Side-chain swaps in a nanobody against a Microcystis protein

The starting design is a 115-residue nanobody modelled against strands and loops of a von Hippel-Lindau disease tumour suppressor beta domain-containing protein from Microcystis. All structures and binding effects here are computed, and none has been measured experimentally.

Target sequence: MLLKWLKITGLSLIIWNLCYSAESQTSAKILRPRSCRVESELRSLNSNVSTYIQVINRSSSSVKVYWIDFNGKRQHYFDLDPLQSRDQQTYVTHPWLIAQSGANQPCIHIFLPIPQKGIIIID

Starting nanobody: QLQLVESGGGLVQAGGSMRLSCAASRNVINFIVGWHRQAPGKQRELVAKIEDTDTYYADSVKGRFTISRDNTKNTVYLQMNSLKVEDTAVYYCAAIRTNGVGSYWGQGTQVTVSS

Co-folded model of the target and the binder:
Amino acid sequence: MLLKWLKITGLSLIIWNLCYSAESQTSAKILRPRSCRVESELRSLNSNVSTYIQVINRSSSSVKVYWIDFNGKRQHYFDLDPLQSRDQQTYVTHPWLIAQSGANQPCIHIFLPIPQKGIIIID
Amino acid sequence: QLQLVESGGGLVQAGGSMRLSCAASRNVINFIVGWHRQAPGKQRELVAKIEDTDTYYADSVKGRFTISRDNTKNTVYLQMNSLKVEDTAVYYCAAIRTNGVGSYWGQGTQVTVSS
């Protein structure tokens, strides 16, 4: 389990953006979306490979961002308005789910982190 | 880093017009730039956005609002015509880089439409 101090990155977005711009842009990779049909098969697994995802909302609608926990349940982490971006520390083998806002919150896409920084683009 | 400063807000009568400006500290050619608004007790909503020449407008403002860009002034405008009382809100300029990190927001400007 990675250190929890990285979970407060929202308050330090300016500092994190500067660090990422200076160091990690050449290693970041855009993640491929996975079908929502696999949600029932997915759960987080124990991992010692810490990584980061950056979630970028380029769409016209707010979305909800969920971590899929060790029991395969959605755990809400944050909402992301249009034109917002947020960095999130995670682990390889920890699935993340993007859902529509509103009633029932249907899944839009699922993403699996990789050892390099992963970029999640929402169009 | 990118800094965004909104201006042009204030009090206006229903049916009137107002133009908001979002001055950027550098050009925003490689950004998606847009305007959000938040009225008291309401969720923040995207009003309009522009990427290159592609524009988006919320249904509540289509035909009344126009977003535009002047690259020589590093400024994005929101022209608001036929204003209604329900357009009363704090308007925020926001920008996101199209191919990288960074989401940037201004401090907001108040628009008040009186009947």

Residues are numbered sequentially along each chain, without an antibody numbering scheme. The nanobody uses its three binding loops, CDR1 to CDR3, and part of its framework. Its Ile32, His36, Ala94 and Ile96 gather around target Leu83, while its His36, Lys49 and Ser103 hydrogen-bond to the target backbone at Pro82, Arg58 and Leu83, respectively. Elsewhere in the framework, Arg44 forms a salt bridge with target Asp81, Leu46 rests on target Ser60 and Pro82, and Trp105 meets target Gln84. Each candidate is made from the best design so far, called the parent.

The first candidate, V101P, is predicted to bind worse. In the parent, Val101 of CDR3 lies against target Gln54; with proline there, the nanobody cannot be placed reliably. Proline restricts the backbone and removes its amide hydrogen, which may disturb the loop.

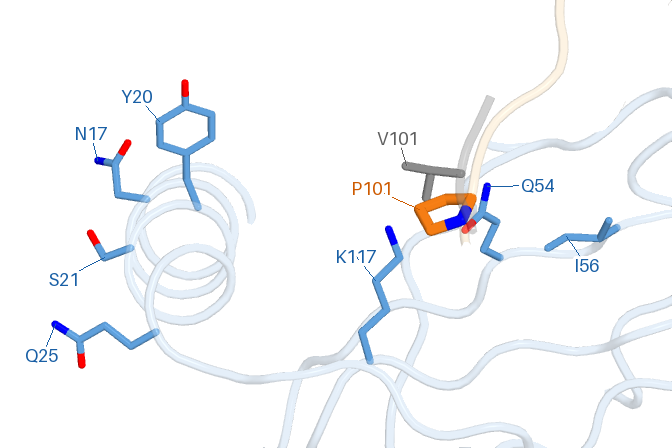
V101P near target Gln54, Ile56 and Lys117, with the old side chain gray, the new one orange and target residues blue. Only one of the repeated predictions is pictured each time, with dashes for its possible hydrogen bonds; the text goes by what most predictions agree on, which may be fewer bonds.

S103N leaves predicted binding about the same. Like serine, asparagine at this CDR3 position touches target Gln84 and Ser85 and hydrogen-bonds to the Leu83 backbone. It adds a bond to the target's Ser85 backbone, and binder Lys49 gains contact with Leu83. The extra bond may only repay the cost of taking polar groups out of water. The parent stays.

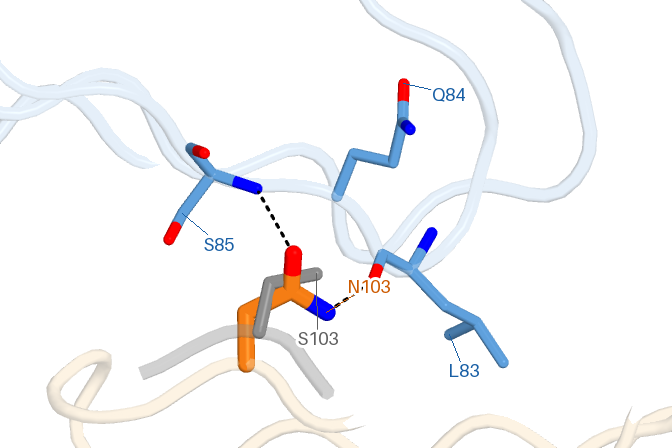
S103N beside target Leu83, Gln84 and Ser85.

With I32Y, predicted affinity decreases sharply. Ile32 of CDR1 sits against target Arg58 and Leu83, where a hydrocarbon side chain suits both leucine and the carbon stem of arginine. The tyrosine version has no dependable pose, perhaps because its long, flat ring fits this space poorly.

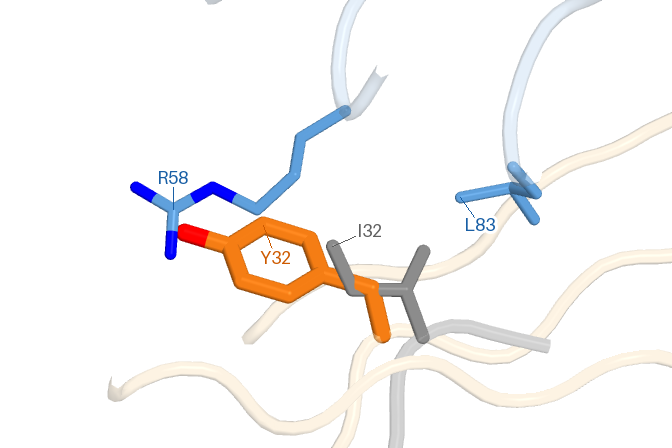
I32Y beside target Arg58 and Leu83.

Combining I32V and V101P is predicted to destabilize the complex. One swap shortens the side chain touching target Arg58 and Leu83, and the other replaces the valine against target Gln54. The new contacts are uncertain, and since V101P is unfavorable alone, this says little about I32V.

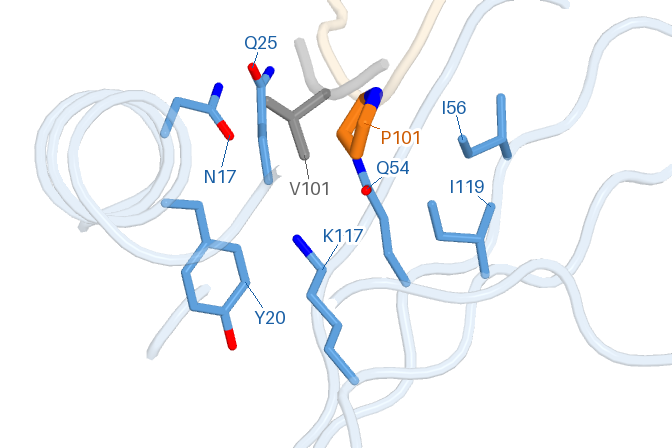
V101P overlaid on the parent's pose, near target Gln54, Ile56 and Lys117.

The G34W candidate is expected to be a much weaker binder. Gly34 of CDR1 only grazes target Leu83, and no convincing arrangement emerges with tryptophan. A glycine with little contact need not mark an empty pocket: the large ring probably crowds the binder residues already around that leucine.

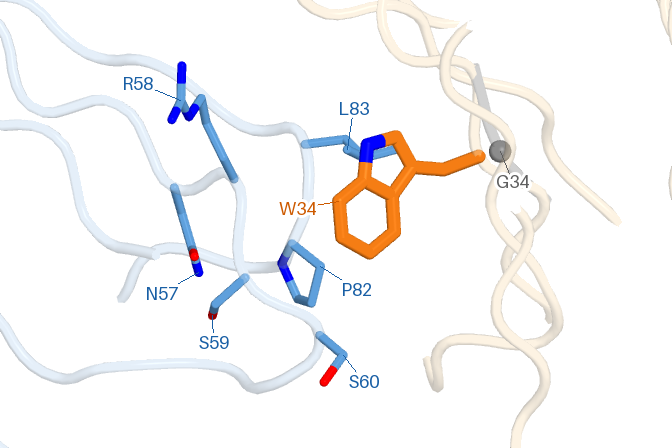
G34W overlaid on the parent's pose, near target Arg58, Pro82 and Leu83.

Predicted binding is far weaker with A94Y and G102Y together. In the parent's CDR3, Ala94 touches target Leu83 and Gly102 brushes target Gln54. The candidate has no trustworthy pose. Two added rings could cause crowding, and losing glycine could restrict the loop, but the effects cannot be separated.

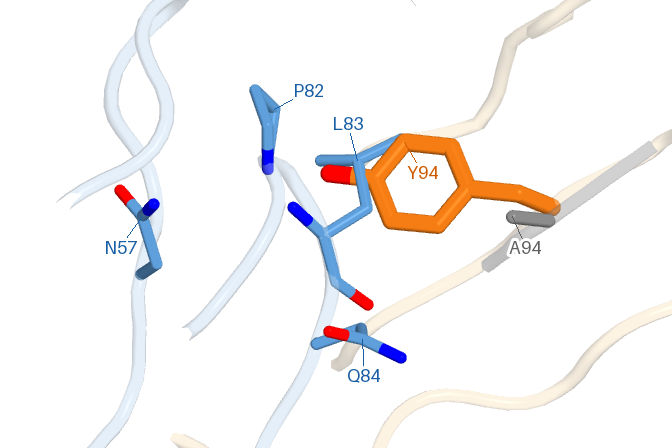
A94Y overlaid on the parent's pose, near target Pro82, Leu83 and Gln84.

G100S with S103G is predicted to bind worse. Binder Gly100 has only a glancing contact with target Ile56, whereas Ser103 bonds to the target's Leu83 backbone and touches Gln84 and Ser85. Losing that serine's hydroxyl is a plausible cost, though with two swaps and no reliable pose the cause remains open.

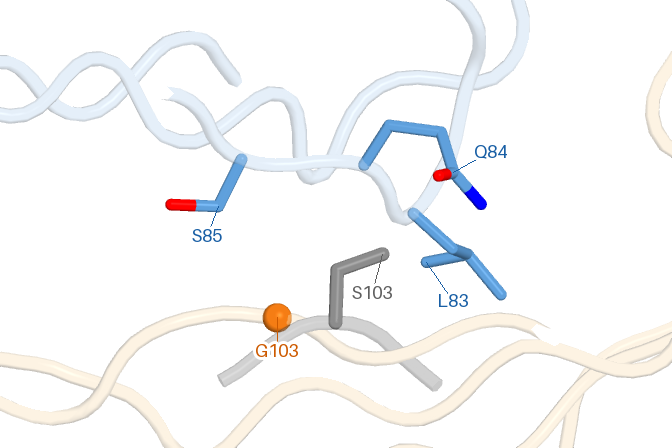
S103G beside target Leu83, Gln84 and Ser85.

For I32V with K49V, predicted affinity decreases greatly. Lys49 of CDR2 hydrogen-bonds to the backbone of target Arg58, which a valine side chain cannot do, and binder Ile32 touches the same arginine. The pair may loosen both holds on it, although the candidate's placement is too uncertain to confirm this.

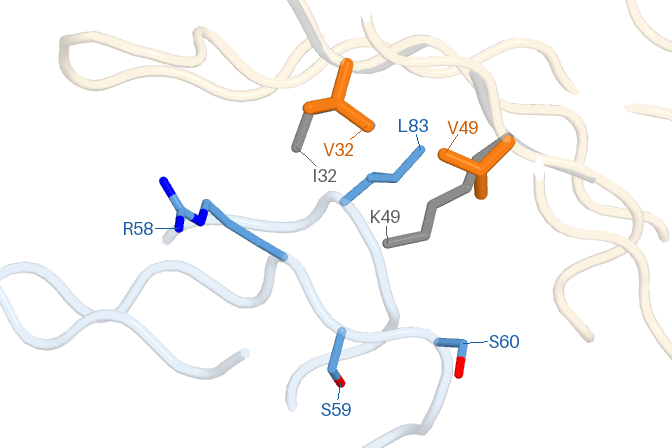
K49V and I32V overlaid on the parent's pose, near target Arg58, Ser60 and Leu83.

Y56L gives weaker predicted binding. The nanobody's Tyr56, in CDR2, leans on target Ser60, and no clear contacts can be assigned to its replacement. A broad ring with a polar hydroxyl may cover this small polar residue better than a branched hydrocarbon does.

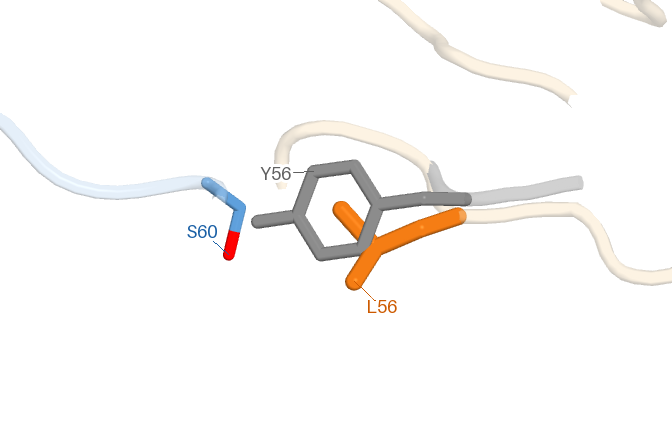
Y56L beside target Ser60.

Together, Y56I and V101L are predicted to destabilize the complex severely. They replace the ring against target Ser60 and lengthen the side chain against target Gln54, leaving no well-defined pose. This fits a preference for tyrosine at binder position 56, but the leucine may also contribute.

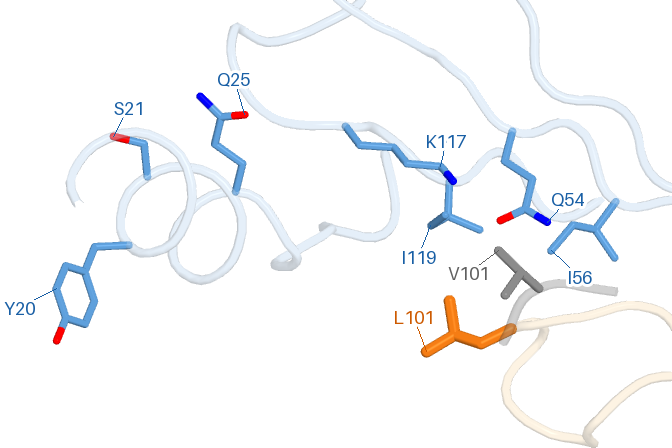
V101L near target Gln54, Ile56, Lys117 and Ile119.

The candidate carrying A94V and S103A is predicted to bind far worse. Both parent residues meet target Leu83, alanine by close contact and serine through a hydrogen bond to its backbone. Valine adds bulk and alanine lacks the hydroxyl, so either could be responsible; there is no reliable structure to consult.

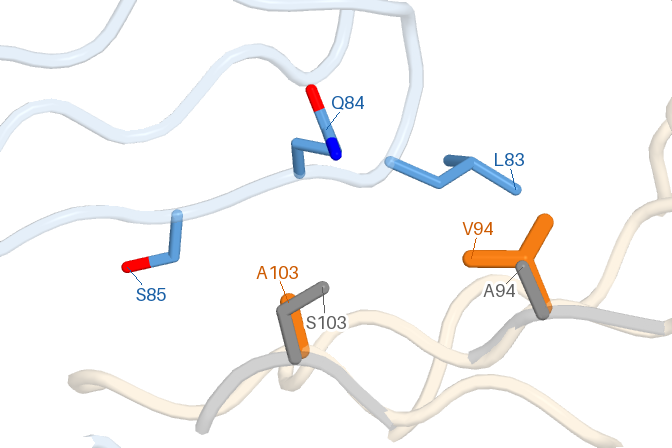
S103A and A94V overlaid on the parent's pose, near target Leu83, Gln84 and Ser85.

D52G paired with V101P makes predicted binding much weaker. Asp52 of CDR2 has no lasting target contact, binder Val101 touches target Gln54, and the candidate cannot be placed with confidence. The drop exceeds that for V101P alone, which the contacts do not explain; glycine might make CDR2 too flexible.

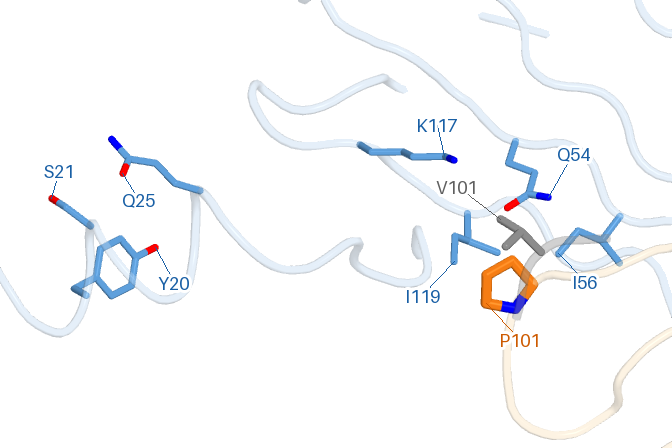
V101P near target Tyr20, Gln54, Ile56 and Ile119.

With I96V, predicted affinity increases sharply. Ile96 of CDR3 lies against target Ile56 and Leu83, whereas valine, one carbon smaller, lies against target Arg58 and Leu83. It keeps the branched, nonpolar character suited to this patch, and its smaller size may let the surfaces settle together more comfortably. This candidate becomes the parent.

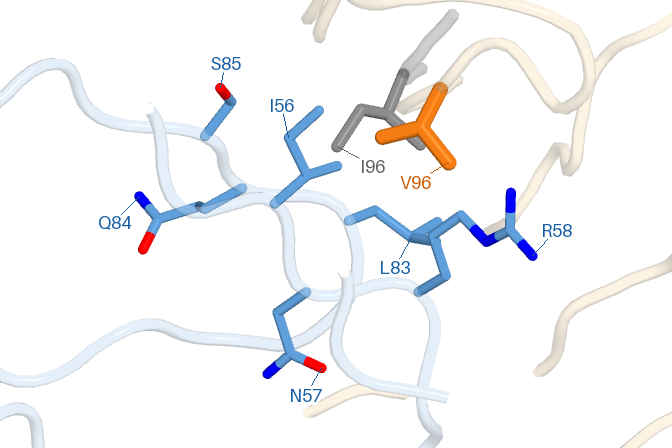
I96V among target Ile56, Arg58 and Leu83.

On that parent, I32V is predicted to bind far worse. Binder Ile32 reaches both target Arg58 and Leu83, but valine reaches only Leu83. Binder Val96 gains contact with target Ile56, apparently without making up the loss. The same trim that helps at position 96 thus seems to remove useful reach here, and Ile32 stays.

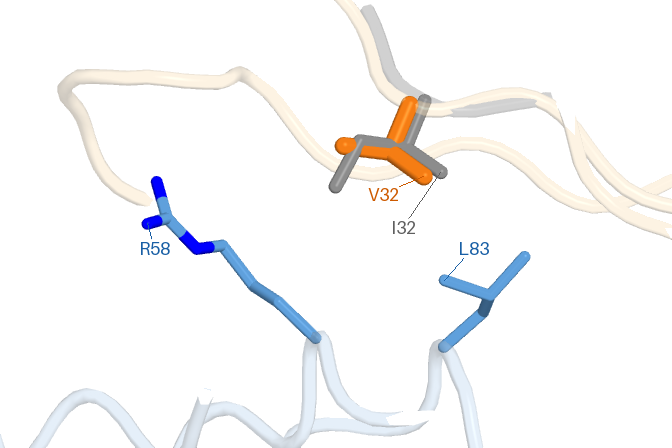
I32V beside target Arg58 and Leu83.

N30D and T98I together are predicted to stabilize the complex. Position 30, in CDR1, has no steady target contact before or after. In CDR3, Thr98 uses its backbone to hydrogen-bond to target Arg58, while Ile98 instead nestles against target Ile56, Ile119 and Ile121, a good chemical match for a nonpolar side chain.

The pose also shifts. Binder Glu51 gains a salt bridge with target Arg58, and binder Leu46 and Lys49 gain contact with target Leu83. The nanobody's Lys49, Val96 and Val101 lose their contacts with target Ser60, Arg58 and Ile56, respectively. The isoleucine cluster is a plausible source of the gain, but neither swap is tested alone. Both pass into the new parent.

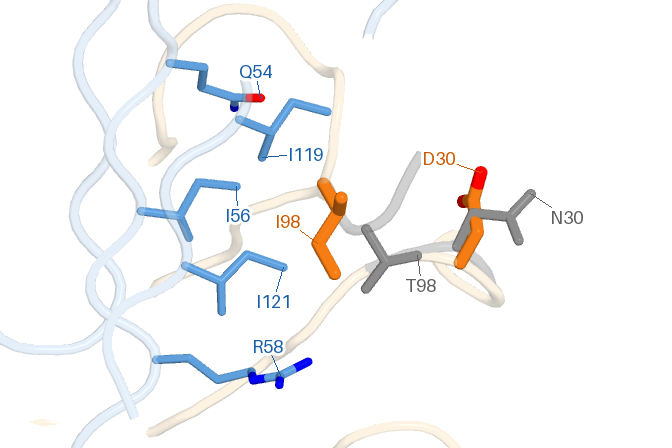
T98I and N30D, with the old binder overlaid on the new pose and target Ile56, Arg58, Ile119 and Ile121 shown.

G34Q with G100N is expected to be a far weaker binder. In the parent, Gly34 skims target Leu83, and the backbone of Gly100 now hydrogen-bonds to target Gln54. The candidate has no dependable pose. Glutamine may crowd the interface, or asparagine may alter the turn of CDR3.

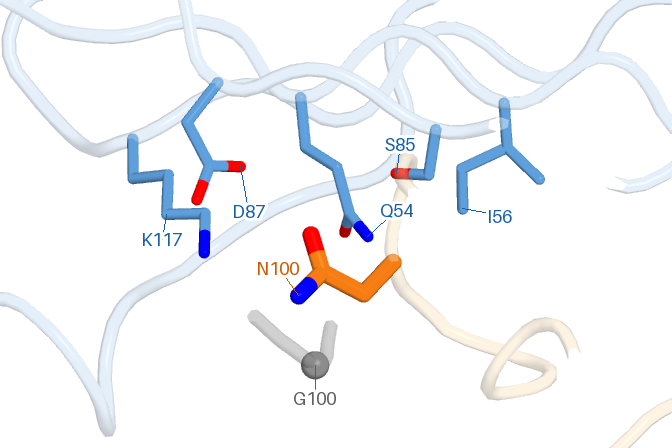
G100N overlaid on the parent's pose, near target Gln54, Ile56 and Lys117.

Predicted affinity decreases steeply with G34V and S103H. Binder Gly34 lies at the edge of target Leu83, while Ser103 touches target Gln84 and Ser85 and now bonds to the latter's backbone. The new contacts cannot be determined, but both swaps add bulk along the same target strand and may obstruct its approach.

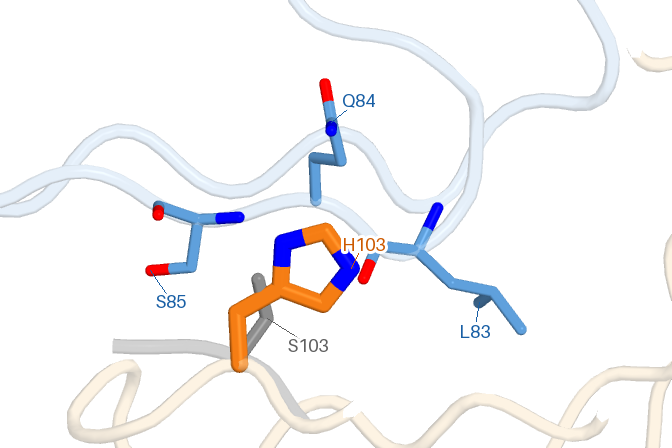
S103H overlaid on the parent's pose, near target Leu83, Gln84 and Ser85.

N99Y with G100E yields much weaker predicted binding. Asn99 of CDR3 hydrogen-bonds to target Lys117, bonds through its backbone to target Gln54, and touches target Ile119. Tyrosine touches target Ala28 and Ile119 but makes neither bond. Glu100 keeps glycine's backbone bond to Gln54, binder Val101 gains contact with target Asp87, and binder Ile98 loses target Ile119. The lost bonds and thinner nonpolar cluster may explain the drop, though neither swap is isolated.

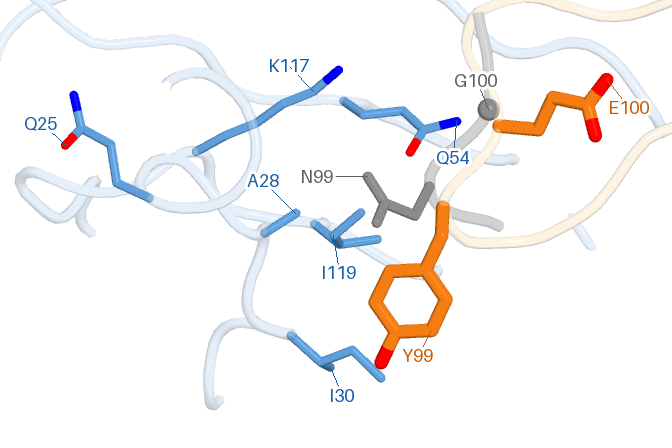
N99Y and G100E near target Ala28, Gln54, Lys117 and Ile119.

The best design overall carries N30D, I96V and T98I. It is predicted to bind far better than the starting nanobody, with moderate confidence in its modelled interface.

Final nanobody: QLQLVESGGGLVQAGGSMRLSCAASRNVIDFIVGWHRQAPGKQRELVAKIEDTDTYYADSVKGRFTISRDNTKNTVYLQMNSLKVEDTAVYYCAAVRINGVGSYWGQGTQVTVSS

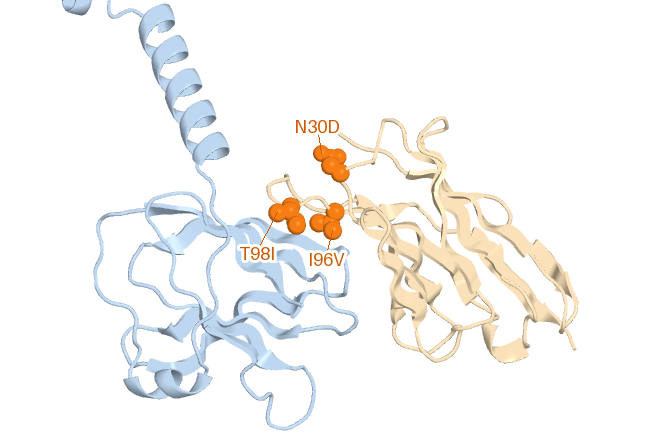
The whole final complex, with the target pale blue, the binder pale orange and side chains that differ from the start as orange spheres.

The predictions favor a binder that fits closely around target Leu83 and Arg58. On the nanobody, that means isoleucine at 32 and valine at 96, both supported by single swaps, with small residues retained at Gly34 and Ala94. They also favor the design that sets nonpolar Ile98 against target Ile56, Ile119 and Ile121, although that swap comes only with N30D.

Around these patches, the favored model holds target Arg58 with binder Lys49 and Glu51, and the target backbone at Pro82 and Ser85 with binder His36 and Ser103, where asparagine is tolerated at 103 in the starting design. The CDR3 backbone at 97, 99 and 100 bonds to target Gln54, and Asn99 to target Lys117. Binder Tyr56, Leu46 and Trp105 cover target Ser60, Pro82 and Gln84.

The predictions argue against enlarging binder Gly34, replacing Ile32 with valine or tyrosine, putting proline at 101, or trading Tyr56 for a branched hydrocarbon. Paired swaps suggest, less firmly, avoiding bulk at 94 and keeping the hydrogen bonds made at 49, 99 and 103. At this site, a precise fit appears to matter more than added size.